Nanobody mutations against a bacterial GAF domain-containing protein

The site on this bacterial GAF domain-containing protein posed a problem of mixed chemistry. Nonpolar and aromatic loop residues lay among lysines and arginines, with acidic residues on a helix nearby. A binder had to cover the greasy surface while leaving charged groups and exposed backbone with partners or access to water.

Target sequence: MGEKNDIKSINEDIARRFSSIADKLKQASNIVDLLETLLDEVENKFHVPFVWFSFIEDEKNAPIIRNIASSDKLKIRLNLISRTSLEKLVLGEPKPVLINKTLKPYYKLFPERKKYFVKSMAIVPLQIKNEIIGSWNNGDVSAERYSPDMDTYFLQKCAQLISMRLAEFTASSG

Starting nanobody: QVQLQESGGGLVQAGGSLRLSCAASGNFSGDNDMGWYRQAPGKEREFVAAILWKGHSYYADSVKGRFTISRDNAKNTVYLQMNSLKPEDTAVYYCASLWEDYWGQGTQVTVSS

All structures were modeled, and every verdict on binding was a prediction drawn from those models rather than a measurement. Numbering ran sequentially along each chain, without an antibody scheme. Each mutant was made from, and compared with, the best nanobody so far, called the parent sequence.

1. The mutations L to F at position 98 and W to L at position 99 were together predicted to destabilize the complex. In the parent's CDR3, L98 had rested on target F50, while W99 had spanned target F50, W52, I76 and R77. The mutant could not be placed reliably. Losing the broad indole or crowding position 98 might have been responsible.

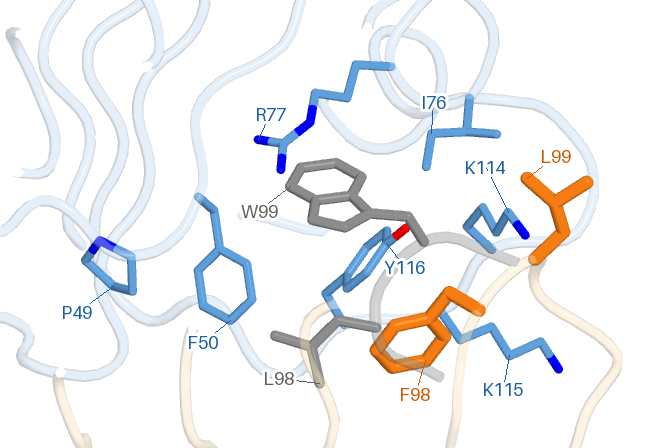
L to F at position 98 and W to L at position 99, overlaid on the parent pose near target F50, I76 and R77, with old side chains gray, new ones orange and target residues blue. Dashes in these pictures mark polar contacts in a single prediction; a bond that most other predictions lack is treated as absent in the text.

2. S to G at position 29 was disfavored by the calculation. This CDR1 serine had only grazed target D72, K75 and I76, yet the mutant had no dependable binding mode. Glycine may have made the loop too flexible.

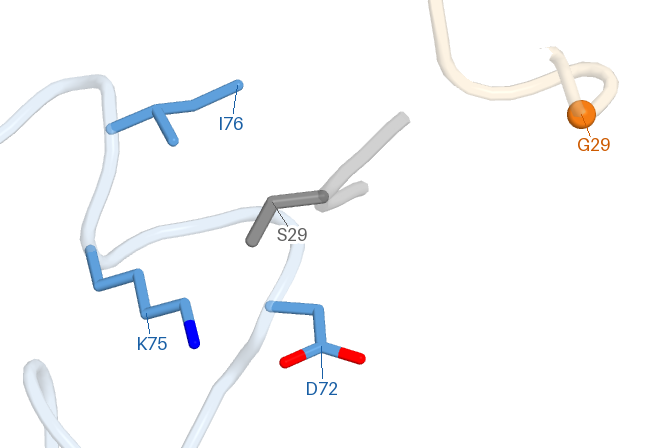
S to G at position 29, overlaid on the parent pose near target D72, K75 and I76.

3. With L to Y at position 98, predicted affinity was lower. The leucine had lain against target F50, and no trustworthy arrangement emerged for tyrosine. A larger ring with a polar tip may have suited this nonpolar spot poorly.

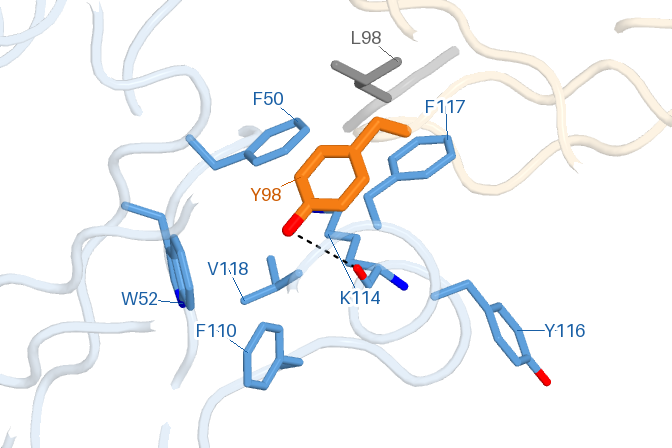
L to Y at position 98, near target F50, Y116 and F117.

4. Combining S to E at position 29 with W to M at position 99 lowered predicted affinity. The mutant added charge where S29 had brushed target D72, and removed the ring that had covered target F50, I76 and R77. Its placement was uncertain, and either mutation could have been the cause.

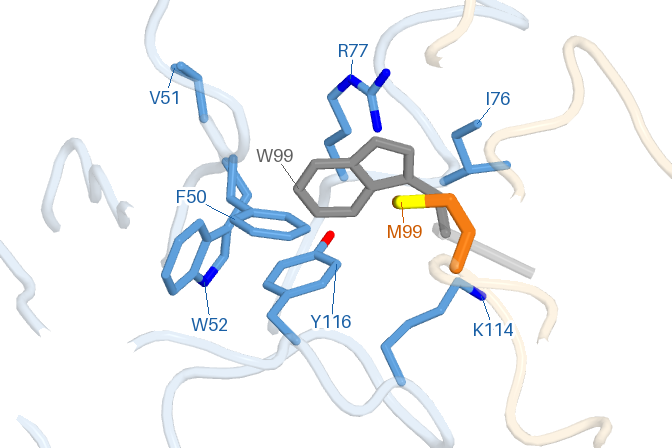
W to M at position 99, near target F50, W52, I76 and R77.

5. The calculation disfavored G to D at position 30. The CDR1 glycine had made glancing contact with target D72 and K73, and the mutant's pose was unresolved. Repulsion from target D72 and reduced backbone freedom were both plausible reasons.

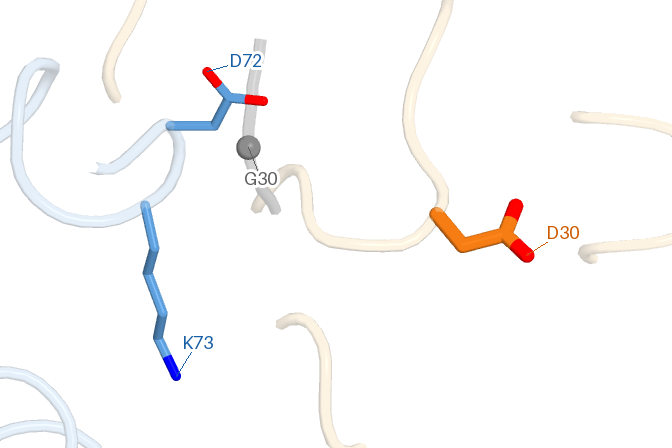
G to D at position 30, overlaid on the parent pose beside target D72 and K73.

6. L to I at position 98 was predicted to stabilize the complex. Isoleucine kept the contact with target F50. Elsewhere, binder Y58 traded its hydrogen bond to the backbone of target H47 for one to target E43, and the backbone of binder E100 gained one to target R113. Branching nearer the backbone may have adjusted CDR3 while preserving the nonpolar fit. This mutant became the parent sequence.

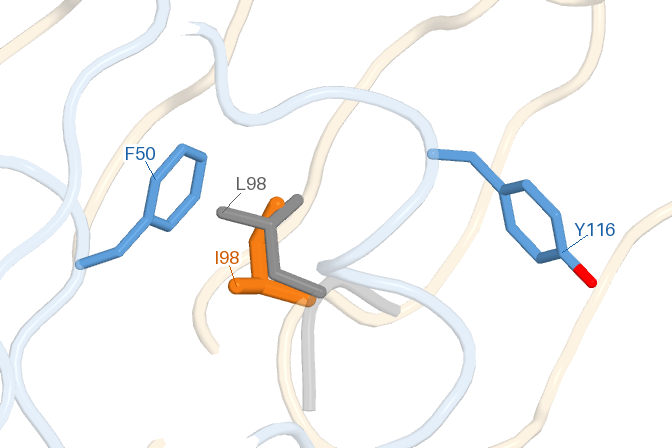
L to I at position 98, beside target F50 and Y116.

7. S to T at position 57 left predicted affinity about the same. Neither residue made a lasting contact with the target from this CDR2 position, so the added methyl group apparently had little to act on. The parent kept its serine.

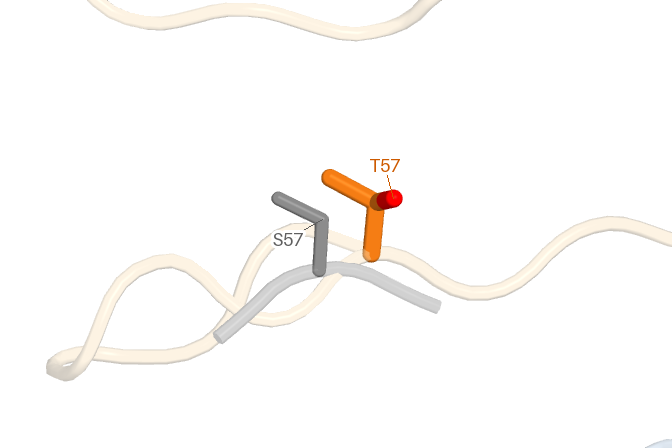
S to T at position 57, with no target residue near enough to draw.

8. W to R at position 53 was roughly neutral in the calculation. The CDR2 tryptophan had skimmed target D40 and K73, whereas arginine put a positive charge near that lysine. Binder Y58 switched its hydrogen bond back to target H47, binder E100 lost its bond to target R113, and binder D101 came near the like charge of target E112. The indole seemed dispensable, but the parent sequence was retained.

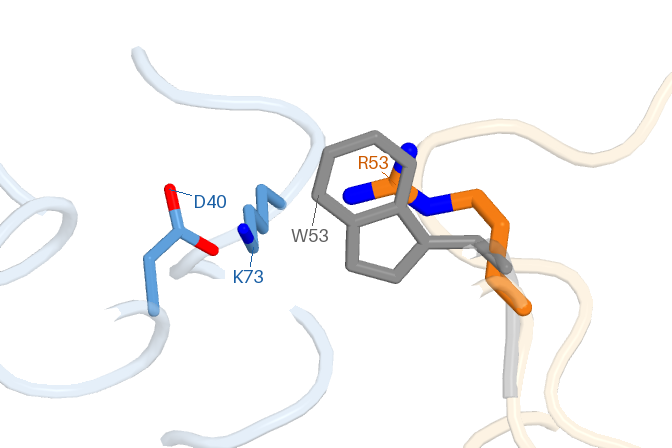
W to R at position 53, near target D40 and K73.

9. Predicted affinity was far lower with G to K at position 30 and S to E at position 97. Binder G30 had lightly touched target D72, and the backbone of S97 in CDR3 had hydrogen-bonded to target R113. Both small residues gave way to long, charged ones that may not have fitted, but there was no reliable model to show this.

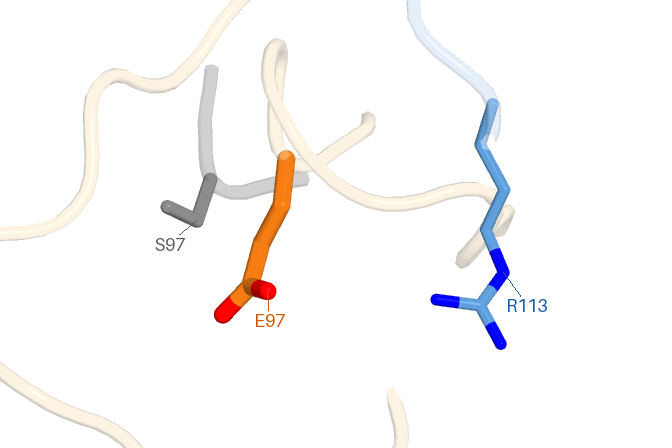
S to E at position 97, near target R113.

10. G to Q at position 30, paired with Y to E at position 59, was strongly disfavored by the calculation. Binder G30 had only brushed target D72, as Y59 in CDR2 had target V141. Such slight contacts did not explain the large loss, and the mutant found no convincing pose.

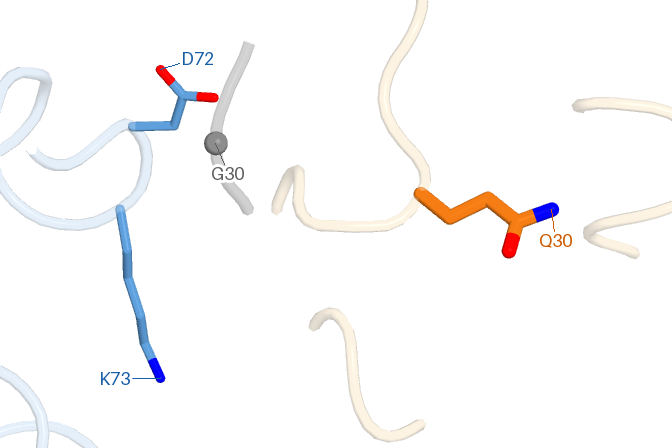
G to Q at position 30, overlaid on the parent pose beside target D72 and K73.

11. Y to D at position 102 was predicted to destabilize the complex greatly. The backbone of this CDR3 tyrosine had hydrogen-bonded to target R113. An acid might have seemed a natural partner for arginine, but the mutant could not be positioned with any certainty. The ring may have supported the loop's shape.

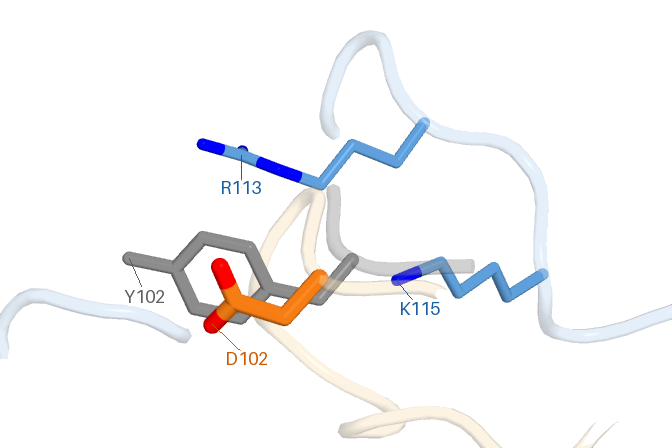
Y to D at position 102, near target R113 and K115.

12. The mutant with L to W at position 52 and Y to G at position 58 had much lower predicted affinity. In CDR2, L52 had leaned on target E43, while Y58 had hydrogen-bonded to that glutamate and covered target H47 and P49. No dependable complex was obtained. Added bulk at one position, the missing ring at the other, or both could have spoiled the fit.

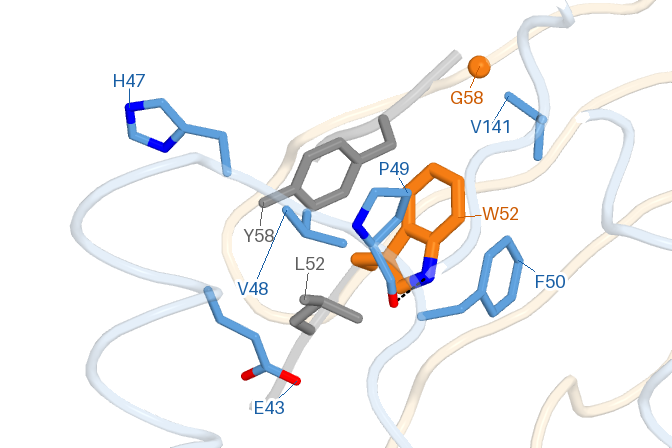
L to W at position 52 and Y to G at position 58, near target E43, H47 and P49.

13. The calculation heavily disfavored D to S at position 31 together with A to P at position 96. Binder D31 had formed a salt bridge with target R77, and A96 had just reached target R113. Serine removed the charge, and proline may have distorted the base of CDR3. The pose was uncertain, and the two effects could not be separated.

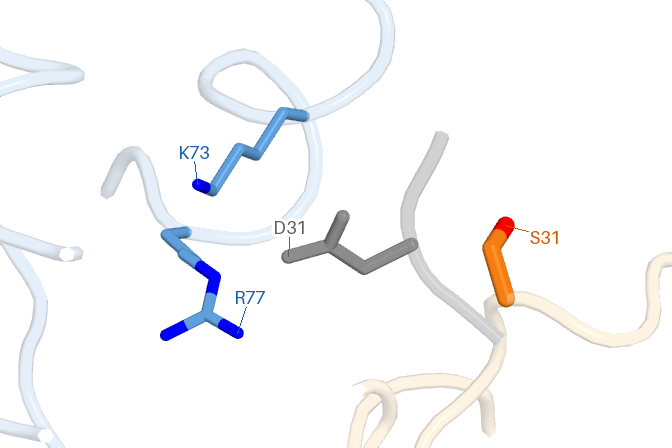
D to S at position 31, near target K73 and R77.

14. E to Y at position 100 sharply lowered predicted affinity. The tyrosine in CDR3 kept the contact with target I76 and reached target E112, but the backbone hydrogen bond to target R113 disappeared. Binder W53 and W99 gained packing against target D40 and P111, respectively. The extra packing apparently could not repay the loss of that bond and of an acid beside a basic loop.

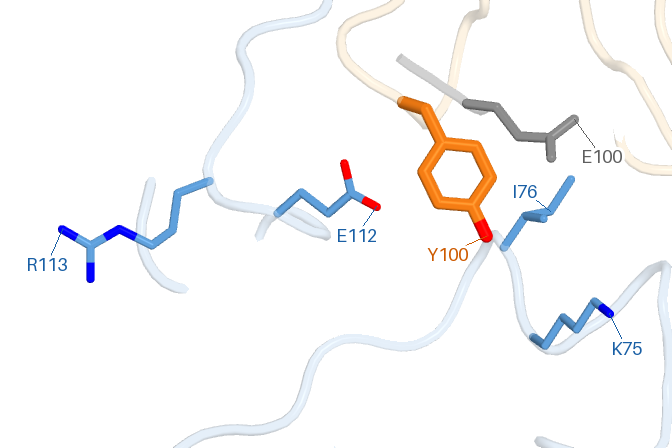
E to Y at position 100, among target K75, I76, E112 and R113.

15. L to Q at position 52, paired with W to R at position 53, was favored by the calculation. Where leucine had rested on target E43, glutamine hydrogen-bonded to the backbone of target V48 and P49. Binder R53 made no lasting contact. The backbones of binder G30 and I98 gained bonds to target D72 and K114, respectively, although binder H56 and Y58 lost theirs to target E43 and binder D33 approached that acid. Since R53 alone had been neutral, Q52 probably supplied the gain by pairing its amide with exposed backbone. Both mutations entered the parent sequence.

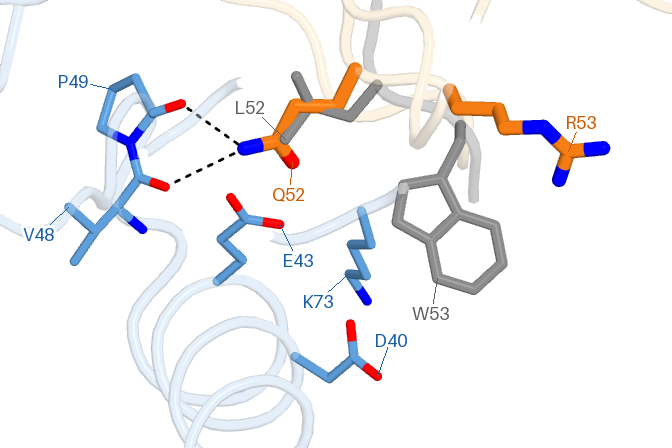
L to Q at position 52 and W to R at position 53, near target D40, E43, V48, P49 and K73.

16. D to N at position 31 and S to I at position 97 together gave far lower predicted affinity. Binder D31, though near the like charge of target E43, had contacted target K73 and formed a salt bridge with R77. Asparagine merely grazed K73. Binder position 97 lost its backbone hydrogen bond to target K114, and G30 lost its bond to target D72. The missing charge was a plausible cause, but neither mutation was tested alone.

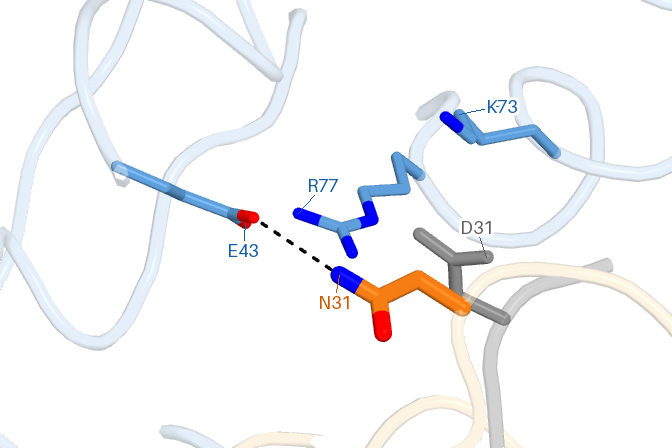
D to N at position 31, near target E43, K73 and R77.

17. Y to F at position 58 with W to Y at position 99 was predicted to stabilize the complex. Binder F58 gave up the hydrogen bond to the backbone of target H47 but lay across H47, V48 and P49. Binder Y99 lost tryptophan's contacts with target F50, W52 and P111, kept I76 and R77, and added Y116. It also hydrogen-bonded to target R77, the V51 backbone and, through its own backbone, K114. Binder Y37 and A96 newly engaged target K115, while binder G30 and I98 lost their backbone bonds. A ring with a hydroxyl seemed to suit the partly polar surroundings of position 99, though credit belonged to the pair. Both mutations were kept.

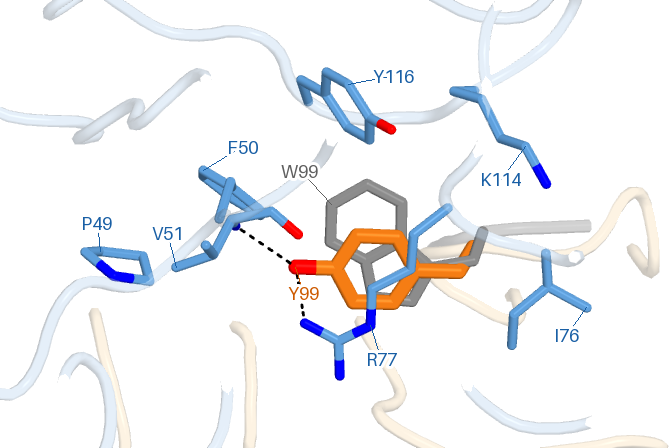
W to Y at position 99, near target V51, I76, R77, K114 and Y116.

The best design overall carried L to Q at position 52, W to R at position 53, Y to F at position 58, L to I at position 98 and W to Y at position 99. Its interface was modeled with confidence, and its predicted affinity was far higher than that of the starting nanobody.

Final nanobody: QVQLQESGGGLVQAGGSLRLSCAASGNFSGDNDMGWYRQAPGKEREFVAAIQRKGHSFYADSVKGRFTISRDNAKNTVYLQMNSLKPEDTAVYYCASIYEDYWGQGTQVTVSS

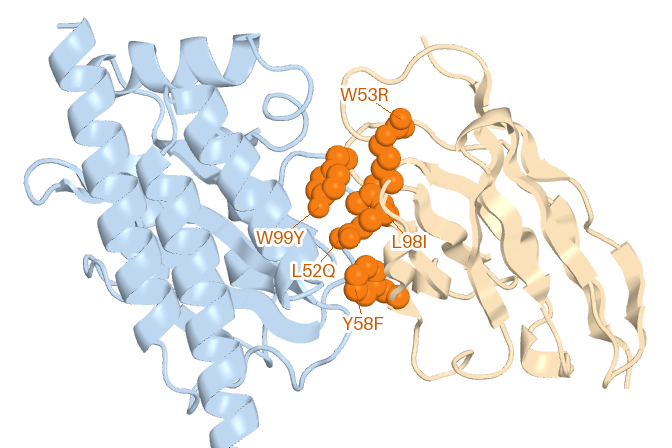
The whole final complex, with the target pale blue, the binder pale orange and side chains that differed from the start as orange spheres.

The predictions favored a binder with a closely fitted nonpolar center and polar partners around it. In CDR3, this meant a branched aliphatic residue at position 98 against target F50 and Y116, and an aromatic at 99 against target I76 and R77, with a hydrogen-bonding tyrosine there in the best design. In CDR2, it meant an amide at 52 for the backbone of target V48 and P49, and a ring at 58 over target H47 and P49. The framework aromatics Y37 and F47 covered target F117.

Around that center, the favored design matched charges: binder D31 and D33 met target R77, binder D101 met target R113 and K115, and binder K54 met target D40 and E43. Binder positions 53 and 57 tolerated the replacements tried. The calculation disfavored glycine at 29, aspartate at 30 or 102, and tyrosine at 98 or 100. With less certainty, because the mutations came in pairs, it also argued against removing the acid at 31, enlarging S97, placing proline at 96, or losing the ring at 58 or 99.